Mutating an antibody Fv against a Microviridae nonstructural protein

The target was a nonstructural protein from Microviridae sp.: MKNSEKQKSPIQNLYGIYDVKAGRYFPPFTNENHKTAVRAFRSMANSEESLIAKNPEDFRLFHFGDFDPNDGQIDALDQPFHVCDAMDFFREQNPTESTSIEHLIL

The starting Fv, numbered sequentially along each chain, was: VH: QVQLQQSGAELSKPGASVKMSCKASGYTFTSYWMHWIKQRPGQGLEWIGYIYPSRGLTEYNQNFKDKATLTADKSSSTAYMELSSLTSEDSAVYYCARGQPVLDYWGQGTTLTVSS VL: DIQLTQSPSSLAVSAGDNVTMSCKSSQSVGDDEENFYFLAWYQQKPGQSPKLLIYWAKKRFSGVPDRFTGSGSGTDFTLTISRVQVEDLAIYYCHQFDDGYTFGGGTKLEIK

Folding the sequences together gives this model.
């Protein structure tokens, strides 16, 4: 930039949600980091009407690589890296008494 | 097979500088971050910094900002760390490790000995 | 800076025992509402570099035996090794990568 350096946007992370039943990913999306991506994924998994909310056992979040919003360059990982499963949020929100067996071993 | 091959052991004098290397193979060098970690004998692990080779971005532990300089050569898939103004406290094993951001593969380590 | 305190600093057990070791952080290393933590466990055998065992606090890395289990939440994290084997002799480090990059001091596991 000839007048001054523009403030560069931070490198973003590229993610995808894998549908195990369909054997394919939803269109990819970006987020600032894994923490914000997990929050976004959880929001989708808790949305009524969403396919993810209705079938959480079928959806998994993966990290694809980096995206530079300043020039549009994508640096893809050699393989998607697993972040979390939609079922993890179902178990957390509605903690079951599934540990009753382990508790009874007392 | 992901492999990080580090340069050989170094023997240096106080006040000098040393530059060590970490050659990556078996994966796309520019798609992953390269971290450097220090381990002194009988002590734990201390993070030094990282470089993102695709962009030349670096970040350093505050304790190493005046000690370490991280660079990378994309054409040879090699990351470098230079340590300056060496003291006996710099005697350690130094590791490179690949991250996204989980540090999943580590080099074999480079031993640096700084003796008077 | 987030500090990680591991305990015990060392322990010695017999092959076949179950062992548990602790990693406590000075503050959250993730998102408690999402139960998602930037915490990993590494194994360093004598004369070797560290190897990743567990990431996201609970997920085993590829090739890691299921006798290694990560657990915990908030600031308290645990690595459990069931049916310890002779090859498990190592120092175990926890590592946080939420804010900065810090390692715990390590827990040395010896096999009697």
């Amino acid at each position: 930039m000839k007048n001054s350096e523009k403030q560069k946007s931070p490198i973003q992370n590229l993610y995808g949600i894998y549908d195990v039943k369909a054997g394919r990913y939803f269109p990819p999306f970006t987020n600032e980091n894994h923490k914000t991506a997990v929050r976004a994924f959880r929001s989708m998994a808790n949305s009524e009407e969403s396919l993810i909310a209705k079938n959480p056992e079928d959806f998994r979040l993966f990290h694809f690589g980096d995206f530079d919003p300043n020039d549009g360059q994508i640096d893809a990982l050699d393989q998607p890296f697993h972040v979390c499963d939609a079922m993890d949020f179902f178990r957390e929100q509605n903690p079951t008494e599934s540990t009753s067996i382990e508790h009874l071993i007392l | 097979q992901v492999q990080l091959q580090q340069s050989g052991a170094e023997l240096s004098k106080p006040g000098a500088s040393v530059k060590m290397s970490c050659k990556a193979s078996g994966y796309t060098f520019t798609s992953y971050w390269m971290h450097w970690i220090k381990q002194r004998p009988g002590q734990g692990l201390e993070w030094i910094g990282y470089i993102y080779p695709s962009r030349g971005l670096t970040e350093y532990n505050q304790n190493f900002k005046d000690k370490a300089t991280l660079t990378a050569d994309k054409s040879s898939s090699t990351a470098y760390m230079e340590l300056s103004s060496l003291t006996s406290e710099d005697s350690a094993v130094y590791y490179c490790a690949r991250g996204q951001p989980v540090l999943d593969y580590w080099g074999q380590g480079t031993t640096l000995t700084v003796s008077s | 800076d987030i500090q990680l305190t591991q305990s015990p600093s060392s322990l010695a057990v017999s092959a076949g025992d179950n062992v548990t070791m602790s990693c406590k952080s000075s503050q959250s290393v993730g998102d408690d509402e999402e139960n998602f933590y930037f915490l990993a466990w590494y194994q360093q055998k004598p004369g070797q570099s560290p190897k990743l065992l567990i990431y996201w606090a609970k997920k085993r890395f590829s090739g890691v035996p299921d006798r290694f289990t990560g657990s915990g939440s908030g600031t308290d994290f645990t690595l459990t090794i069931s049916r310890v084997q002779v090859e498990d002799l190592a120092i175990y480090y926890c590592h946080q990568f939420d804010d900065g990059y810090t390692f715990g001091g390590g827990t040395k596991l010896e096999i009697k």

All structures and effects on binding were computed, and none was measured by experiment.

The first step combined heavy Y52H, heavy Q100E and light E34T, and predicted binding rose above that of the starting sequence. Heavy His52 kept the tyrosine's hydrogen bond to target Asp66 but let go of Asp75. Heavy Glu100 stayed against target Leu77 and exchanged Phe81 for His63, although its charge lay near Asp66. Light Thr34 gave up a salt bridge to target Arg42 while still resting on Val38, Arg39 and Arg42, and nearby light Asp31 gained a salt bridge to Arg39. All three mutations were carried forward as the parent sequence.

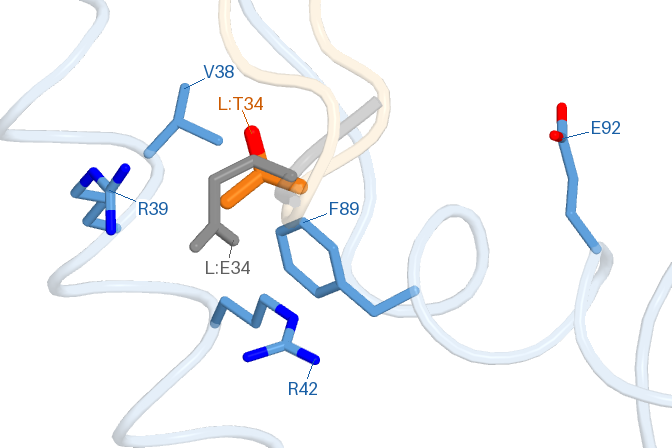
Light E34T beside target Val38, Arg39 and Arg42, with the old side chain gray, the new one orange and target residues blue. Dashes in these pictures mark polar contacts in a single prediction; the text follows the consensus of the predictions, so the two can differ.

Light N35V with light Y55E was a large downgrade to predicted binding. Light Asn35 had hydrogen-bonded to target Glu92, which valine could only touch. Light Glu55 still met target Phe81, but offered a charge where an aromatic ring had been. Either mismatch could have been responsible, and the parent sequence was kept.

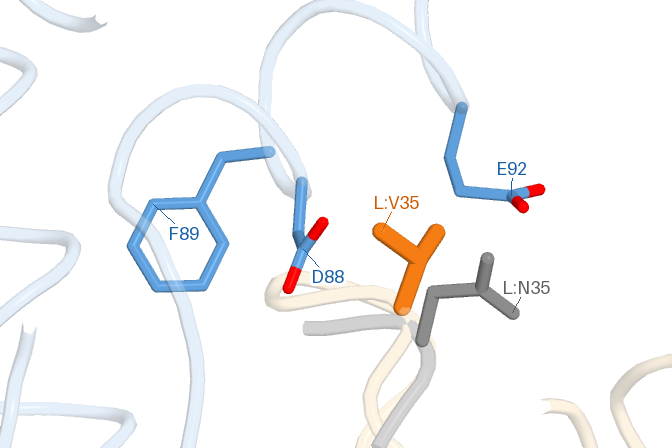
Light N35V with target Asp88, Phe89 and Glu92.

Given heavy Y27A and light D31Y, the variant was expected to fall far short of the parent sequence. Heavy position 27 only grazed target Asp78 with either side chain. Light Tyr31 lay against target Lys35 and Arg39 and hydrogen-bonded to the Lys35 backbone, but the salt bridge to Arg39 was gone. That loss was a plausible cause, though removing the heavy tyrosine may also have unsettled its loop.

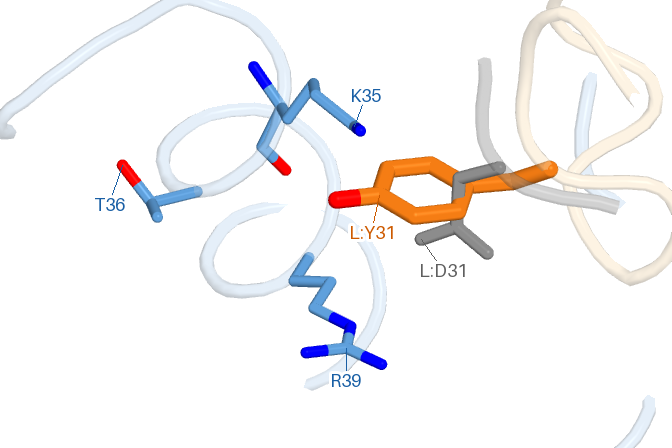
Light D31Y with target Lys35, Thr36 and Arg39.

Modelled binding for light D31P alone was lower than for the parent sequence. Proline touched target Lys35 and Val38 but could not pair with Arg39, and light Thr34 lost contact with Val38 and Arg39. This basic target helix seemed to favor an acidic partner, although proline may also have distorted the loop.

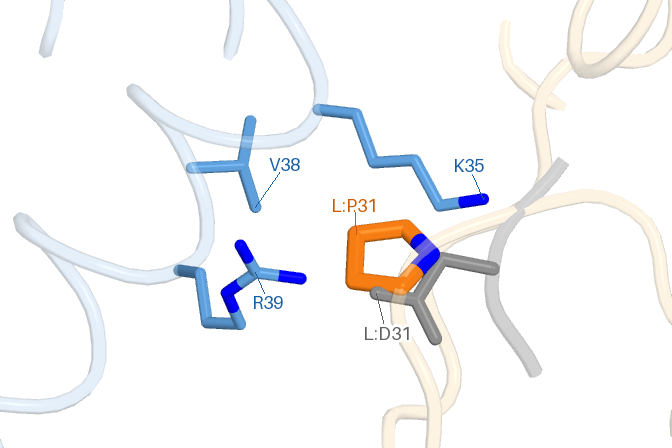
Light D31P with target Lys35, Val38 and Arg39.

Heavy S54L with light F38M was computed to be roughly neutral for binding. Heavy Leu54 replaced the serine's hydrogen bonds to target Gln73 and Asp75 with simple contact at Asp75. Light Met38 only brushed target His34, whereas phenylalanine had covered His34 and Lys35. Heavy Ser31 gained a hydrogen bond to target Asp75 and light Phe36 reached Lys35, perhaps compensating. Neither mutation was retained.

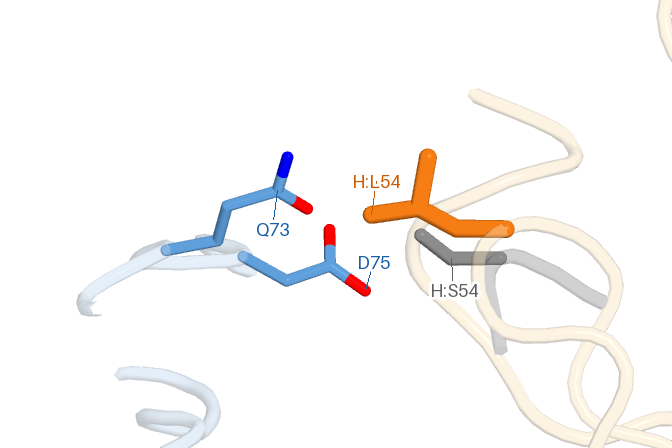
Heavy S54L with target Gln73 and Asp75.

With light F36K, the variant was expected to bind less well than the parent sequence. Light Phe36 had sat on target Val38, Val83 and Cys84. Lysine still reached Val38 and Cys84 and hydrogen-bonded to the Val83 backbone, but a flexible, charged side chain was probably a poor substitute for a ring on this hydrophobic patch.

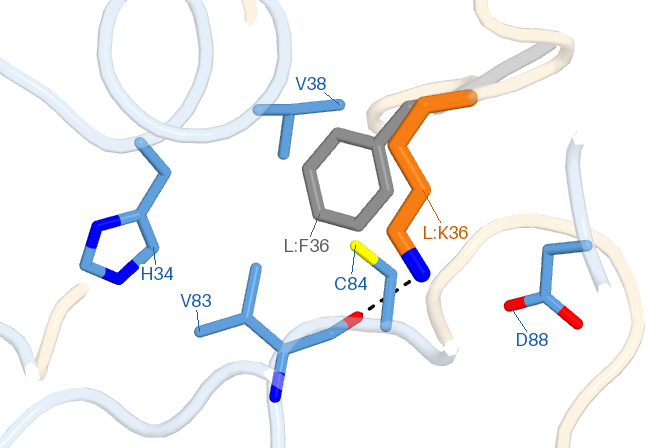
Light F36K with target Val38, Val83, Cys84 and their neighbors.

Predicted binding for light T34W was far below that of the parent sequence. The tryptophan kept target Arg42 and reached Asn46 and Phe89, but left Val38 and Arg39. Light Asp31 lost its salt bridge to target Arg39, and light Glu33 its backbone hydrogen bond to Arg42. The bulky ring apparently shifted the loop away from its partners.

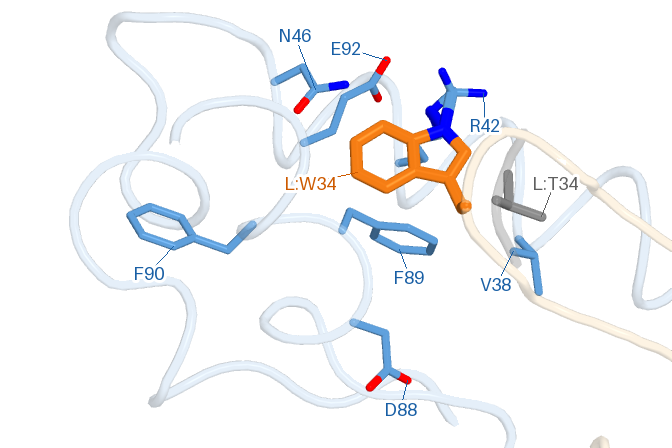
Light T34W with target Val38, Arg42, Asn46, Phe89 and their neighbors.

The reversion heavy H52Y was about neutral for predicted binding. Tyrosine kept the hydrogen bond to target Asp66, regained one to Asp75 and touched Ile11, yet these additions brought no clear benefit. Histidine stayed, and the result suggested that the first step's gain had come mainly from the other two mutations.

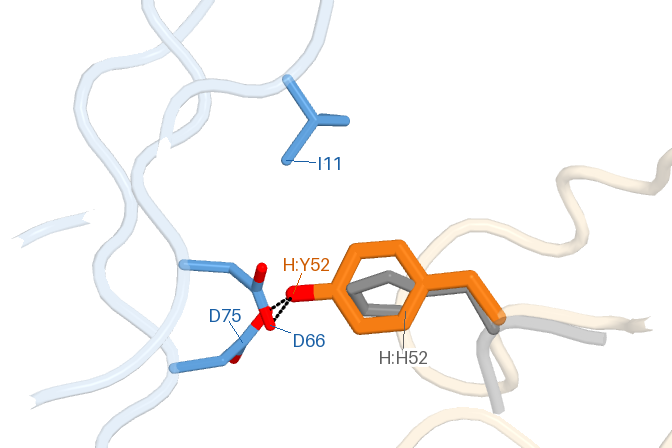
Heavy H52Y with target Ile11, Asp66 and Asp75.

Given heavy G26N, the variant was expected to roughly equal the parent sequence. Glycine had only skimmed target Asp78, and asparagine made no lasting contact. The position seemed too peripheral to matter, and glycine was kept.

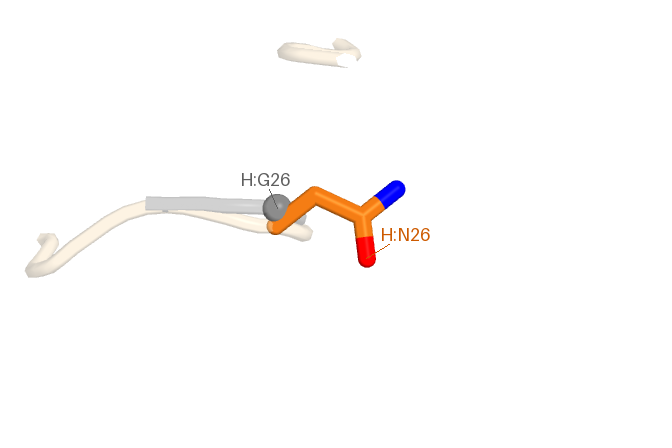
Heavy G26N, with no target residue close enough to be drawn.

Computed binding for heavy S31T with heavy S54T was much weaker than for the parent sequence. Heavy Thr31 touched target Ala76 but lost the serine's hydrogen bond to its backbone. Heavy Thr54 lost those to target Gln73 and Asp75. Threonine's branching methyl group may have misdirected the hydroxyls, but leucine had also removed the bonds at position 54 with no net penalty, so their loss there was an incomplete explanation.

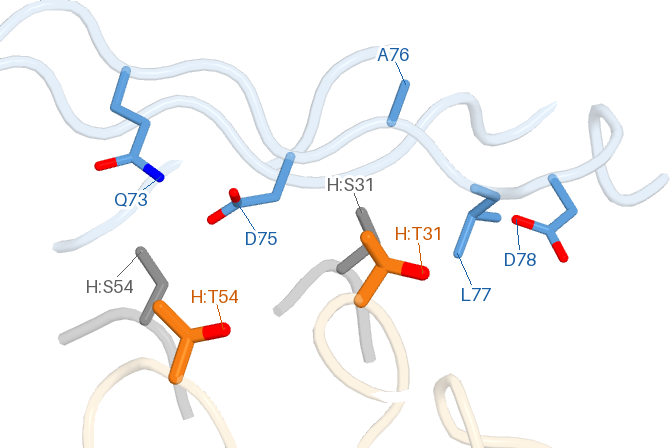
Heavy S31T and S54T with target Gln73, Asp75, Ala76, Leu77 and Asp78.

Light F36E with light F38L amounted to a steep downgrade in modelled binding. Light Glu36 kept target Val38, lost Val83 and Cys84, and brought its negative charge near Asp88. Light Leu38 kept target Lys35 but not His34. A new salt bridge from light Lys59 to target Asp88 did not rescue the variant. Given the lysine result, position 36 was the likelier culprit.

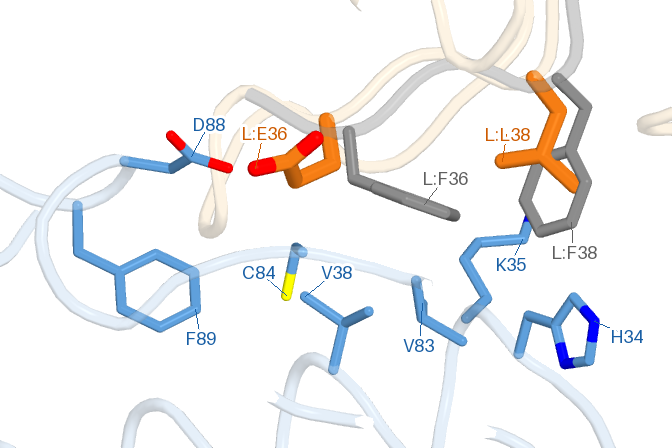
Light F36E and F38L with target His34, Lys35, Val38, Val83, Asp88 and their neighbors.

With heavy V102A, the variant was expected to surpass the parent sequence. Valine had leaned on target Phe81, whereas alanine made no stable contact. Heavy Pro101 moved from target His34 onto Phe81, and heavy Glu100 formed hydrogen bonds to His34 and His63 and no longer lay close to Asp66. The smaller side chain probably let the loop settle into a better fit. This variant became the parent sequence.

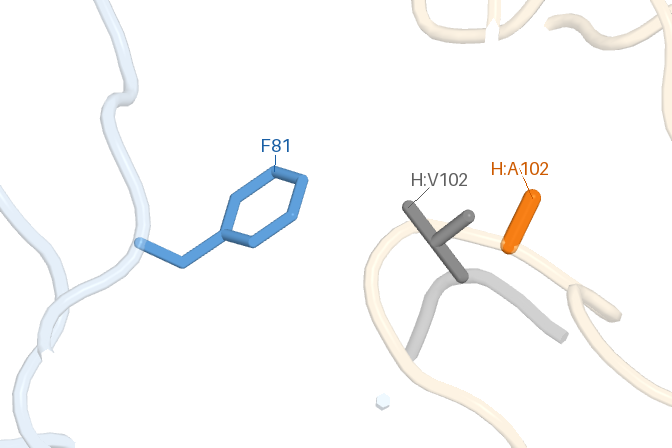
Heavy V102A with target Phe81.

Predicted binding for heavy S54G with light F38L was higher than for that new parent sequence. Heavy Gly54 gave up the hydrogen bonds to target Gln73 and Asp75, and light Leu38 withdrew from His34 and scarcely reached Lys35. Meanwhile heavy Ser31 settled against target Asp75 and light Phe36 against Lys35. Removing bulk may again have helped neighbors fit, though the contacts did not show which mutation mattered. Both were carried forward.

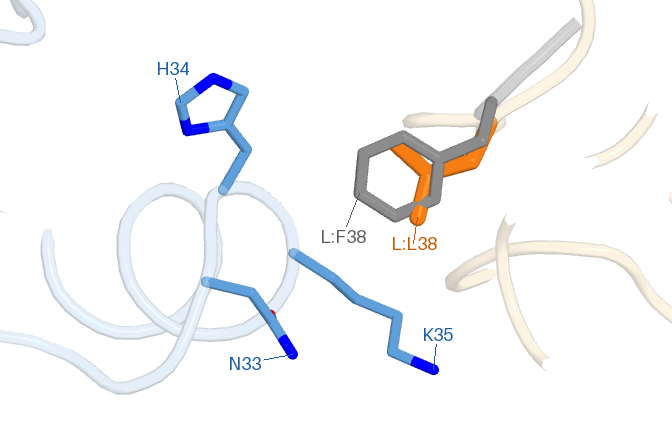
Light F38L with target Asn33, His34 and Lys35.

Heavy S31T with light D31L was a downgrade to computed binding. This time heavy Thr31 preserved the hydrogen bond to the target Ala76 backbone. Light Leu31 lay against target Lys35 and Arg39 but formed no salt bridge. As with tyrosine and proline, the missing charge offered the simplest explanation, although the threonine could not be excluded.

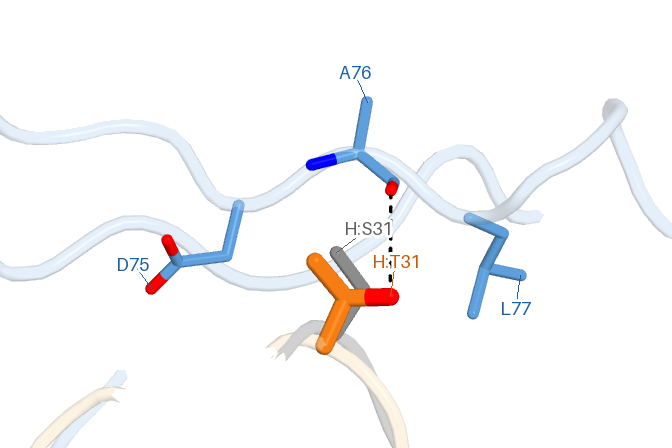
Heavy S31T with target Asp75, Ala76 and Leu77.

Given light F36D, the variant was expected to bind far more weakly than the parent sequence. Phenylalanine had spanned target His34, Lys35, Val38 and Val83, and the short aspartate reached only Val38. With no accompanying mutation, this strengthened the inference that the patch needed a large hydrophobic side chain.

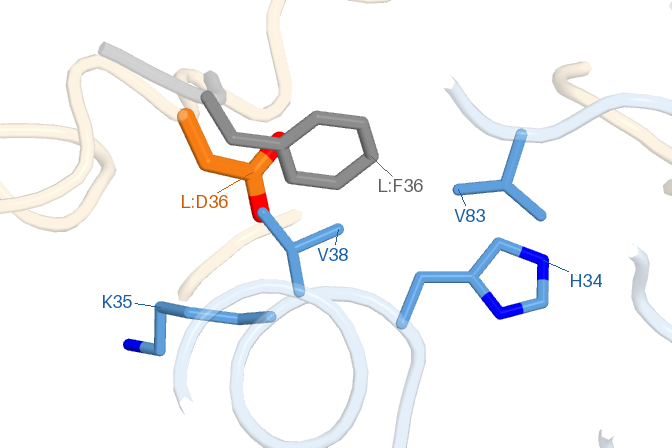
Light F36D with target His34, Lys35, Val38 and Val83.

Modelled binding for heavy Y32W with light T34N was much lower than for the parent sequence. Heavy Trp32 stayed on target Leu77, but hydrogen-bonded to the Asp78 side chain instead of its backbone. Light Asn34 kept only target Arg39, losing Val38 and Arg42, and the salt bridge from light Asp31 to Arg39 disappeared. This echoed T34W, though the two mutations were not separated.

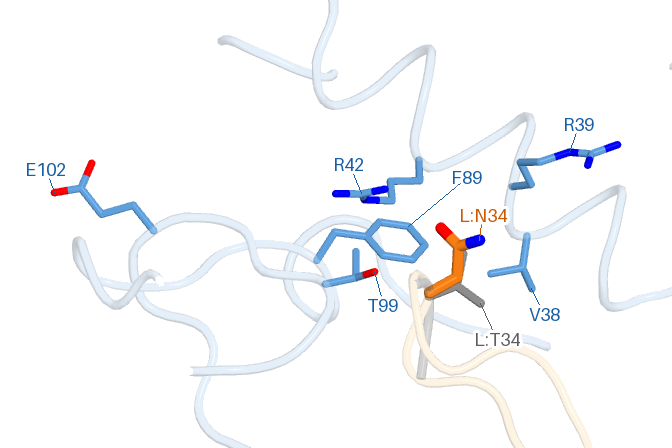
Light T34N with target Val38, Arg39, Arg42 and their neighbors.

The best design carried heavy Y52H, S54G, Q100E and V102A with light E34T and F38L. It had a confidently modelled interface and was predicted to bind far better than the starting Fv: VH: QVQLQQSGAELSKPGASVKMSCKASGYTFTSYWMHWIKQRPGQGLEWIGYIHPGRGLTEYNQNFKDKATLTADKSSSTAYMELSSLTSEDSAVYYCARGEPALDYWGQGTTLTVSS VL: DIQLTQSPSSLAVSAGDNVTMSCKSSQSVGDDETNFYLLAWYQQKPGQSPKLLIYWAKKRFSGVPDRFTGSGSGTDFTLTISRVQVEDLAIYYCHQFDDGYTFGGGTKLEIK

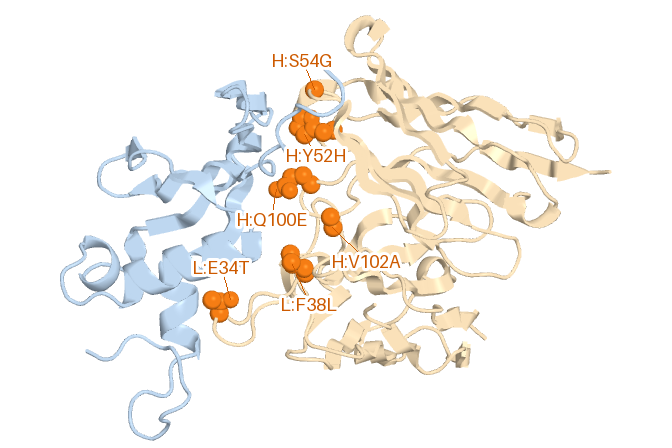
The final complex, with the target pale blue, the binder pale orange and side chains that differ from the start as orange spheres.

Against the target helix bearing Lys35, Val38, Arg39 and Arg42, the predictions favored acidic side chains at light Asp31 and the unvaried light Asp98, a compact threonine at light 34, and phenylalanine at light 36 reaching across to target Val83. Light Tyr55, light Trp56 and heavy Pro101 covered target Phe81, while light Asn35 hydrogen-bonded to Glu92. Heavy Glu100 paired with target His34 and His63, aided apparently by alanine at heavy 102. The target's acidic stretch from Asp66 to Asp78 was met by hydrogen-bonding groups at heavy 28, 31, 32 and 52, where histidine and tyrosine served about equally, and by a salt bridge from heavy Arg55.

The predictions disfavored charge at light 36, bulk at light 34 and loss of the acid at light 31, and cast doubt on threonine at heavy 31 or 54. Extra contacts alone were a poor guide, since smaller side chains at heavy 102, and at heavy 54 together with light 38, were predicted to improve binding while touching the target less.